Substitutions in a nanobody designed against MepS

The target was the murein DD-endopeptidase MepS/murein LD-carboxypeptidase from Eubacteriales, possibly a single domain of it: MWGAEGPNSFDCSGFTQYVFKKSVGVSIPRVSRDQSKFGQSVSRSNLQKGDLIFFDTDGSNNGYVSHVGIYMGGNQFIHASSSGKKVIISNMSSYYNSAFVNARRVL

The starting binder was a nanobody of 114 residues: DVQLQESGGGLVQAGGSLRLSCAASGSISSLYRVGWWRQAPGKEREFVARINDAGDTFLADSVKGRFTISIDSAENTLALQMNRLKPEDTAVYYCFAKDDSEYWGQGTQVTVSS

Backbone model:
Amino acid sequence: MWGAEGPNSFDCSGFTQYVFKKSVGVSIPRVSRDQSKFGQSVSRSNLQKGDLIFFDTDGSNNGYVSHVGIYMGGNQFIHASSSGKKVIISNMSSYYNSAFVNARRVL
Amino acid sequence: DVQLQESGGGLVQAGGSLRLSCAASGSISSLYRVGWWRQAPGKEREFVARINDAGDTFLADSVKGRFTISIDSAENTLALQMNRLKPEDTAVYYCFAKDDSEYWGQGTQVTVSS
């Protein structure tokens, strides 16, 4: 049933939860909004590889977390696509910069 | 539940400045999504500014370079410093916070005369 990268489909917060559990044995909350409150606050300028990075992708711009990924360095992050069928690396484009809400460091 | 109360609104001439404050009943620094929205007569409420739990700030394009948002942890307040005000900034300004629920203040009127 599950694909080569883990389960065949993820939502964004299921992907981050899976990675942290499998890679470092750390359990983080299931829902992206709860993940956005977990761990240590990290400012945009202090992002490091492995930080959880949170976005408001529903267009409201009220800071409501609707998406999460893992910062890769180099102004890039890895995340499950909106359909949950692919894990992709995206640049912190103007869109993602404007959608950025906050970041958390778990490790 | 968090209670939010705005203050600092009033009448000011174009080009002038005002500083809005928002007091919270709980610790405002523990509210990681706080900000300001405004509503002009006959218009929908629009985003002005927000600040996150690490101090990153986000401003609407129409106010960039003129407005500054900040948190004063010692006084437990959210502030909006508004400089070079224009008549188009006339609106009721609402303090906003979000955790699991949305919290809104009652609003404070800002009127900018030409």

The site on the target included the helix residues Ser36 and Lys37, a stretch from Ser41 to Arg44, a loop from Ser60 to Val65, and Phe100 with the strand residues Val101, Asn102 and Arg104. All three of the nanobody's binding loops, CDR1, CDR2 and CDR3, reached this surface, as did its framework residues Trp37 and Phe47. Numbering is sequential along each chain and follows no antibody scheme.

Every structure and every change in binding described here was predicted, not measured. Each design was built on and compared with the baseline, the best design up to that point, which at first was the starting nanobody.

The first design put threonine in place of the binder's Asn52, a CDR2 residue that hydrogen-bonded to the backbone of target Val101 and lay against Asn102. The substitution was predicted to be deleterious, and no reliable pose emerged. Threonine is shorter and branches near its backbone, so its hydroxyl may not have reached where the amide did.

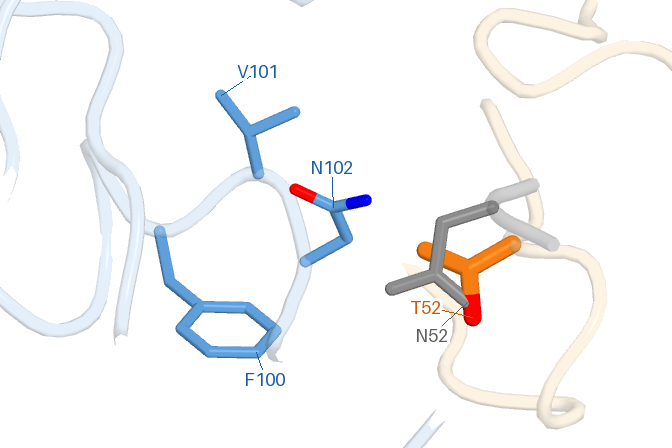
Threonine (orange) in place of binder Asn52 (gray), with target Phe100, Val101 and Asn102 (blue). The close-ups each come from a single predicted structure, whose polar contacts are dashed; the text goes by what most predictions agree on, which may be fewer bonds.

Glutamate was next tried in place of the same Asn52, the partner of the target's Val101 backbone. This design was a poorer predicted binder, and its placement was uncertain. Glutamate is longer than asparagine and cannot donate a hydrogen bond, either of which could have spoiled the fit.

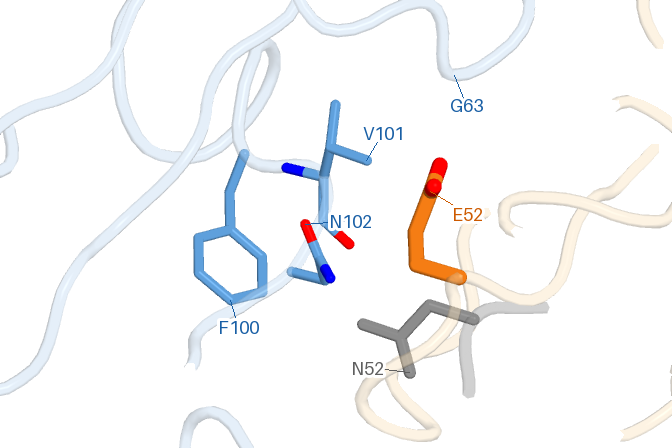
Glutamate in place of binder Asn52, overlaid on the baseline pose, with target Gly63, Phe100, Val101 and Asn102.

In CDR1, glutamate went in place of the binder's Arg33, which hydrogen-bonded to the backbone of target Gly63 and rested on Gly63, Tyr64 and Val101. By the model, the design was less likely to bind, and it could not be docked with confidence. A carboxylate may have been hard to accommodate among backbone carbonyls and nonpolar groups.

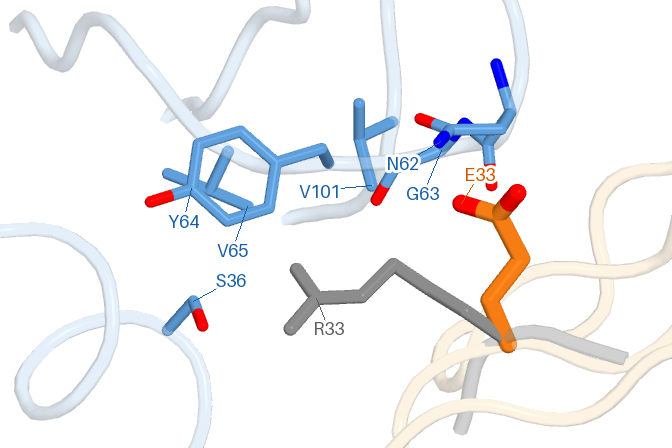
Glutamate in place of binder Arg33, overlaid on the baseline pose, with target Gly63, Tyr64 and Val101.

The binder's Asp56, in CDR2, lay against target Ser43 and Arg44 and hydrogen-bonded to the Arg44 backbone. Arginine in its place was predicted to be deleterious, leaving no dependable pose. The likely cost was the loss of a short hydrogen-bond acceptor, perhaps compounded by a positive charge beside the target's arginine.

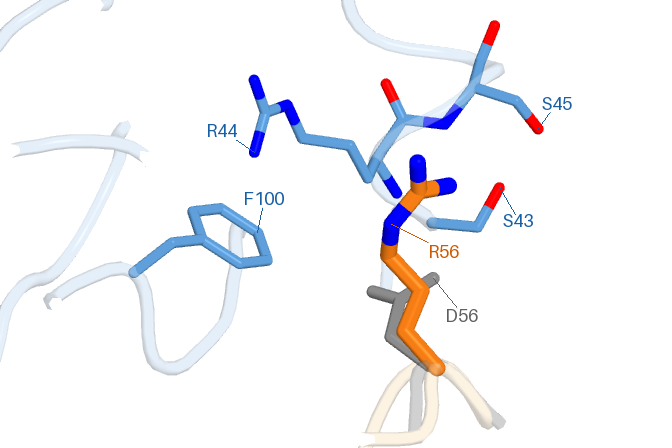
Arginine in place of binder Asp56, overlaid on the baseline pose, with target Ser43, Arg44 and Ser45.

Another design placed glutamate at the binder's position 56, where aspartate had met the target's Arg44 backbone. It too was a poorer predicted binder without a convincing pose. Since the negative charge was preserved, length probably mattered: an extra methylene could carry the carboxylate past its partner.

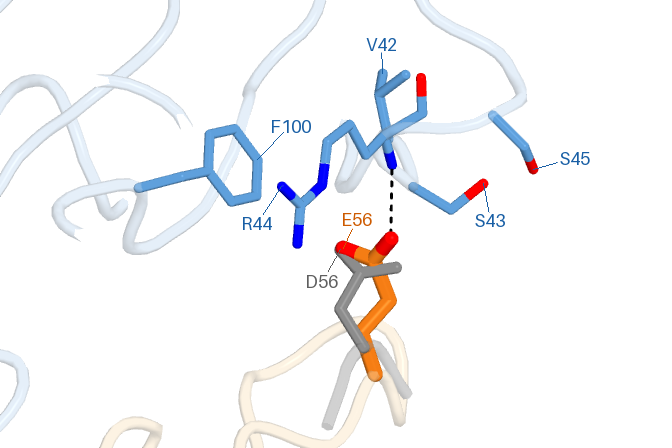
Glutamate in place of binder Asp56, with target Ser43, Arg44 and Ser45.

Threonine was then put in place of the binder's Asp53, a CDR2 residue that hydrogen-bonded to target Ser41 and formed a salt bridge with Arg104. The model judged binding less likely and left the complex unresolved. Threonine can hydrogen-bond but carries no charge, so losing the salt bridge is a plausible explanation.

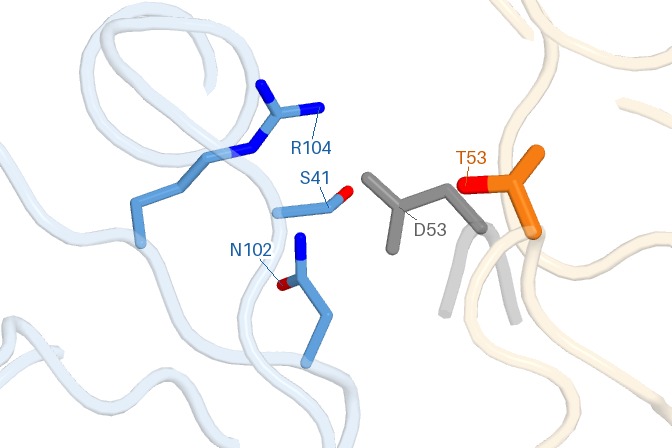
Threonine in place of binder Asp53, overlaid on the baseline pose, with target Ser41, Asn102 and Arg104.

Phe58, also in the binder's CDR2, sat against the target's Phe100. Methionine in its place gave a poorer predicted binder whose orientation was unclear. Methionine is hydrophobic too, but its flexible chain may have been a weak stand-in for a flat, rigid ring.

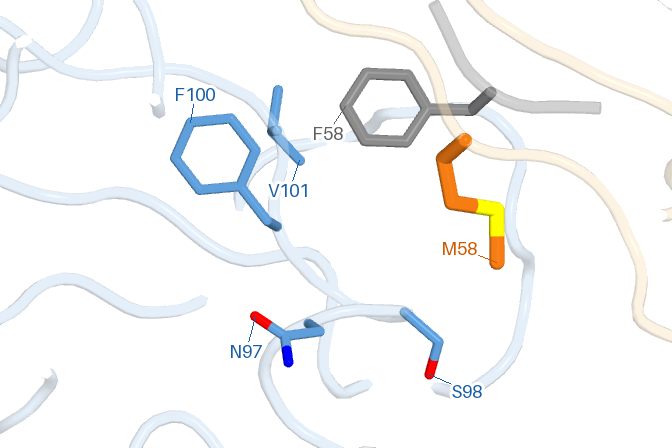
Methionine in place of binder Phe58, with target Ser98, Phe100 and Val101.

The next design had glycine in place of the binder's Ala54, which touched target Ser43 from CDR2. This was predicted to be deleterious, and no pose could be trusted. Removing the methyl group may have both taken away a close contact and loosened the turn between the binder's Asp53 and Asp56.

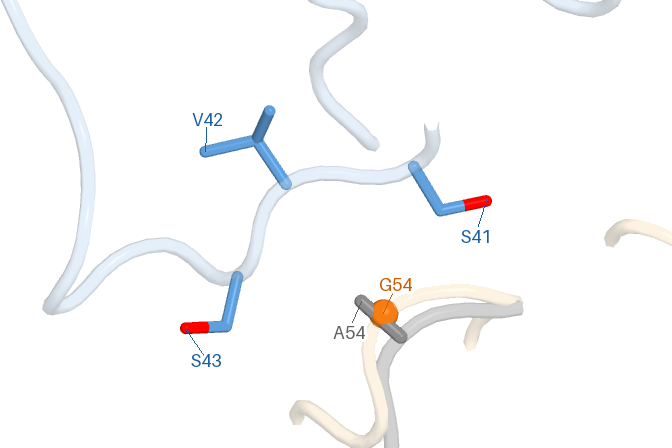
Glycine in place of binder Ala54, with target Ser41, Val42 and Ser43.

Serine went in place of the binder's Arg50, a CDR2 residue that lay along target Gly63 and hydrogen-bonded to the backbone of Phe100. The design was less likely to bind, by the model, which found no settled arrangement for it. Serine was probably too short to span the distance to that backbone.

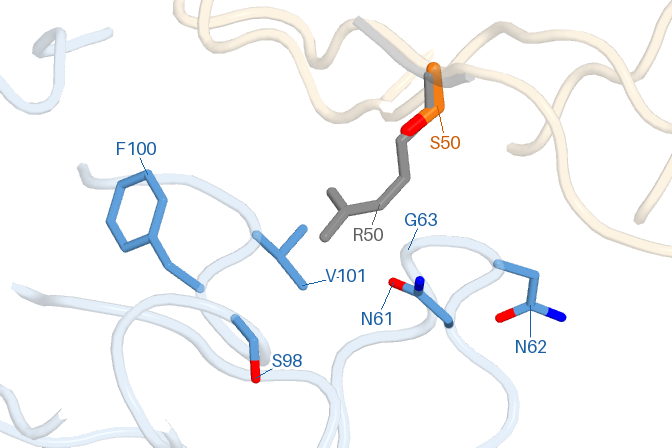
Serine in place of binder Arg50, overlaid on the baseline pose, with target Gly63, Phe100 and Val101.

Lysine was tried in place of the binder's Asn52, whose neighbors on the target were Val101 and Asn102. The result was a poorer predicted binder, again with a doubtful pose. Taken with threonine and glutamate, it suggested that the position depended on the size and hydrogen-bonding geometry of asparagine's neutral amide.

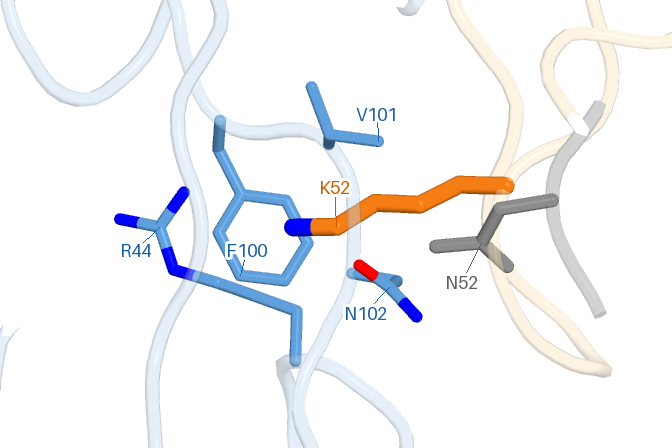
Lysine in place of binder Asn52, overlaid on the baseline pose, with target Phe100, Val101 and Asn102.

In CDR3, the binder's Asp100 formed a salt bridge with target Lys37 while sitting near the like charge of target Asp34. Glutamine in its place was predicted to be deleterious and yielded no firm pose. A neutral amide would remove attraction and repulsion together, and in this baseline the attraction may have counted for more.

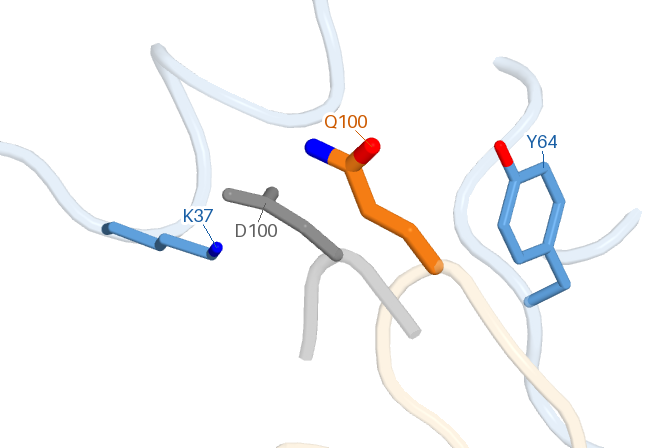
Glutamine in place of binder Asp100, with target Lys37 and Tyr64.

Lysine was then put in place of the binder's Tyr32, a CDR1 residue that leaned on target Lys37. The model rated this design less likely to bind and could not place it reliably. The substitution exchanged a largely nonpolar side chain for a positive one beside a target lysine, so repulsion is a reasonable guess.

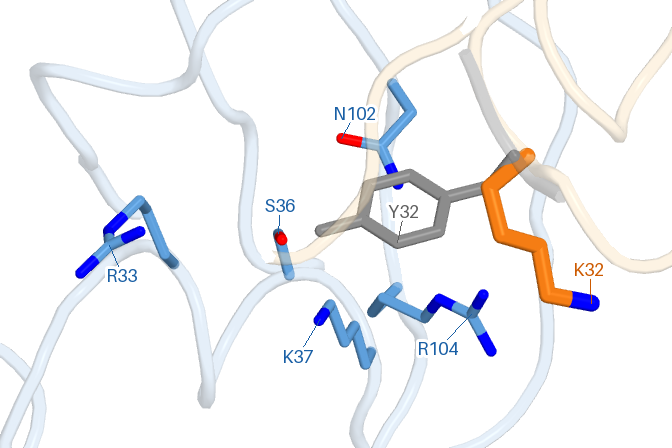
Lysine in place of binder Tyr32, with target Arg33, Ser36, Lys37 and Arg104.

Serine went in place of the binder's Glu102, a CDR3 residue that only grazed target Asn62. The design was a poorer predicted binder, with an indeterminate pose. So light a contact does not readily explain the result.

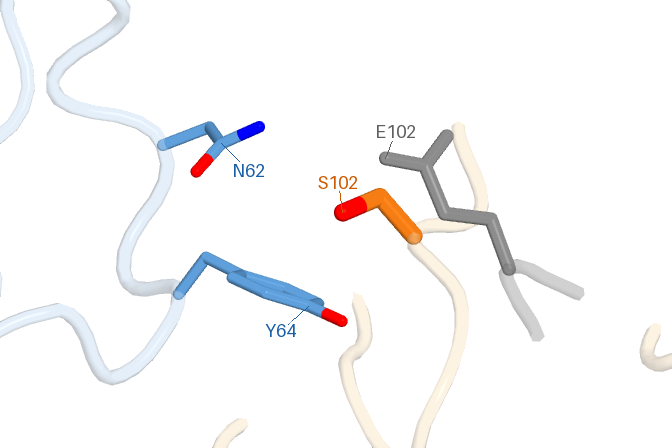
Serine in place of binder Glu102, with target Asn62 and Tyr64.

Glycine was tried in place of the binder's Arg33, which had bonded to the target's Gly63 backbone and lain across Tyr64 and Val101. The substitution was predicted to be strongly beneficial, and this design became the baseline. Gly33 itself only brushed target Asn62 and Gly63, but contacts changed around it. The backbone of binder Ser30 gained a hydrogen bond to target Lys37, and binder Tyr32 now rested on the target's own Arg33 and hydrogen-bonded to its backbone. Binder Asp100 lost both its salt bridge with Lys37 and its proximity to Asp34. Removing a bulky side chain probably gave CDR1 the room or flexibility to settle against the target, which glutamate would not have offered.

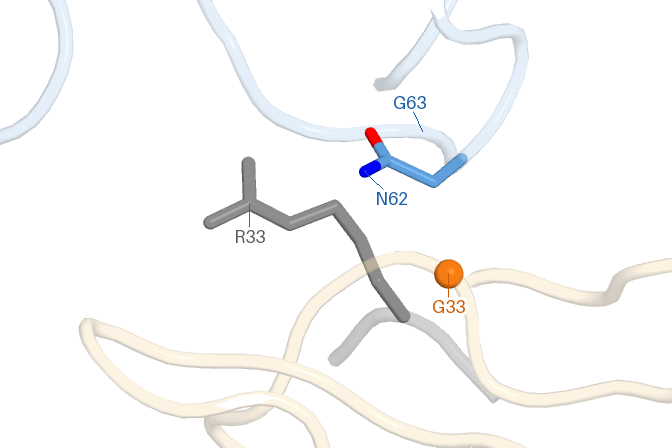
Glycine in place of binder Arg33, with the earlier binder overlaid on this design's pose and target Asn62 and Gly63 shown.

With Gly33 carried forward, threonine went in place of the binder's Phe96, a CDR3 residue lying against target Asn62. This design was a much poorer predicted binder. Thr96 made no consistent contact with the target. The binder also lost its Ser30 hydrogen bond to Lys37, the packing of Tyr32 on Val101, and a hydrogen bond from Asp100 to Tyr64. Such scattered losses suggest that the ring had helped position the binder's loops as well as covering Asn62.

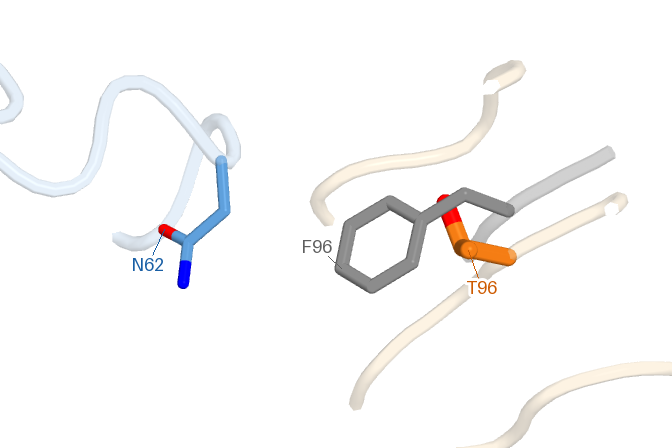
Threonine in place of binder Phe96, with target Asn62.

Valine was put in place of the binder's Thr57, a CDR2 residue with no lasting target contact. The substitution was predicted to be neutral and was not kept. Val57 likewise stayed clear of the target, although binder Tyr32 no longer touched Val101. Exchanging side chains of similar shape outside the contact surface presumably changed little.

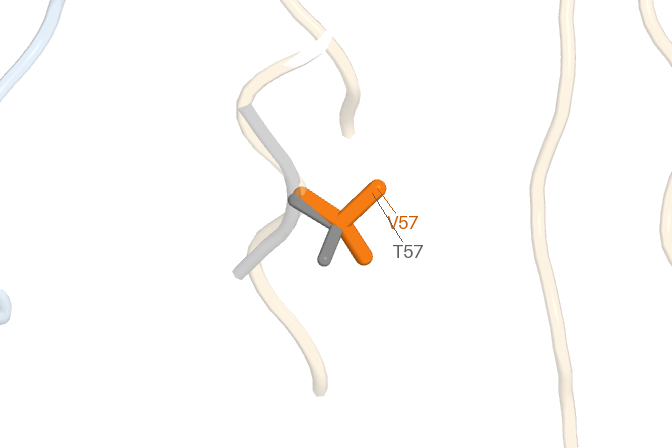
Valine in place of binder Thr57, with no target residue near enough to show.

Leucine went in place of the binder's Tyr32. In the Gly33 baseline, this tyrosine touched target Arg33, Lys37, Tyr64, Val65 and Val101, and hydrogen-bonded to Ser36 and the Arg33 backbone. The design was a better predicted binder and became the baseline. Leu32 nestled against target Gly63, Val101 and Asn102, and binder Asp53 gained a hydrogen bond to Asn102. Gone were the binder's Ser30 bond to Lys37, its Trp37 contact with Asn62 and its Arg50 contact with Gly63. A compact, uncharged side chain may have fitted more snugly beside Val101, showing that a longer set of contacts need not mean a better prediction. Lysine had been tried with the binder's Arg33 still present, so the two substitutions were not strictly comparable.

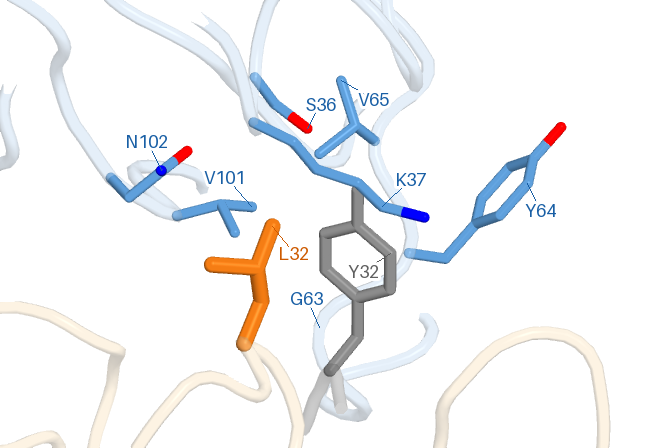
Leucine in place of binder Tyr32, with target Ser36, Lys37, Gly63, Tyr64, Val101 and Asn102.

On the baseline carrying Leu32 and Gly33, proline went in place of the binder's Lys98, a CDR3 residue that lay along target Asn62 and Tyr64. By the model, this design was far less likely to bind. Pro98 still touched Tyr64 but not Asn62, while binder Trp37 regained contact with Asn62. Proline lacks lysine's reach and constrains the backbone, so it may have distorted CDR3.

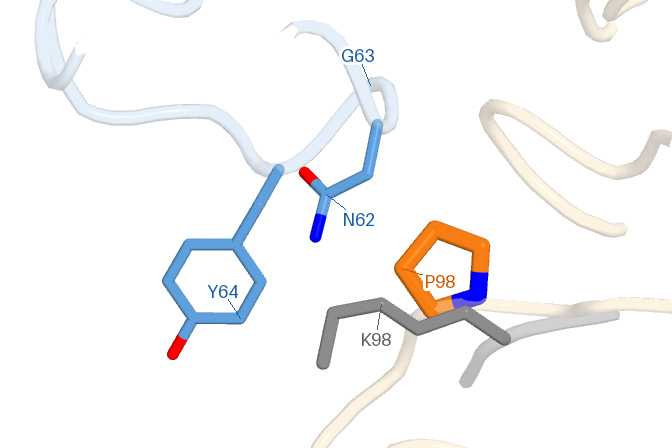
Proline in place of binder Lys98, with target Asn62, Gly63 and Tyr64.

The best design overall had leucine in place of Tyr32 and glycine in place of Arg33. It was a far better predicted binder than the starting nanobody, and its interface was modelled with confidence. Its sequence was: DVQLQESGGGLVQAGGSLRLSCAASGSISSLLGVGWWRQAPGKEREFVARINDAGDTFLADSVKGRFTISIDSAENTLALQMNRLKPEDTAVYYCFAKDDSEYWGQGTQVTVSS

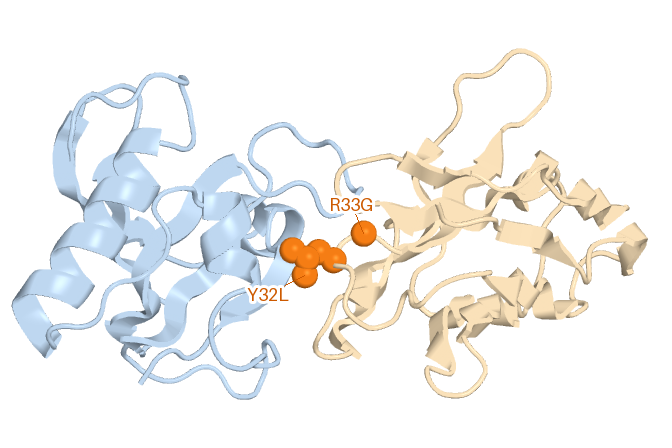
The final complex, with the target pale blue, the binder pale orange and the side chains that differ from the start as orange spheres.

Against this target, the predictions favored a CDR2 that matched exposed backbone closely: Arg50 reaching target Phe100, the amide of Asn52 meeting Val101, and the short carboxylate of Asp56 meeting Arg44. They also favored a negative charge at binder position 53 for target Arg104, alanine at 54 against Val42 and Ser43, and an aromatic ring at 58 against Phe100. Even conservative replacements here fared worse, although their uncertain poses leave the reasons tentative.

In the binder's CDR1, the predictions favored glycine at 33 and, alongside it, hydrophobic leucine at 32 next to target Val101. Over the target's Asn62 and Tyr64, they favored keeping the ring of Phe96, the long side chain of Lys98, and Glu102, which hydrogen-bonded to Asn62 in the final model. Binder Trp37 and Phe47 covered target Asn61 but were never varied. The choices the predictions argued against in the binder were lysine at 32, glutamate at 33, a change in reach or charge at the CDR2 contacts, and above all a small residue at 96 or proline at 98.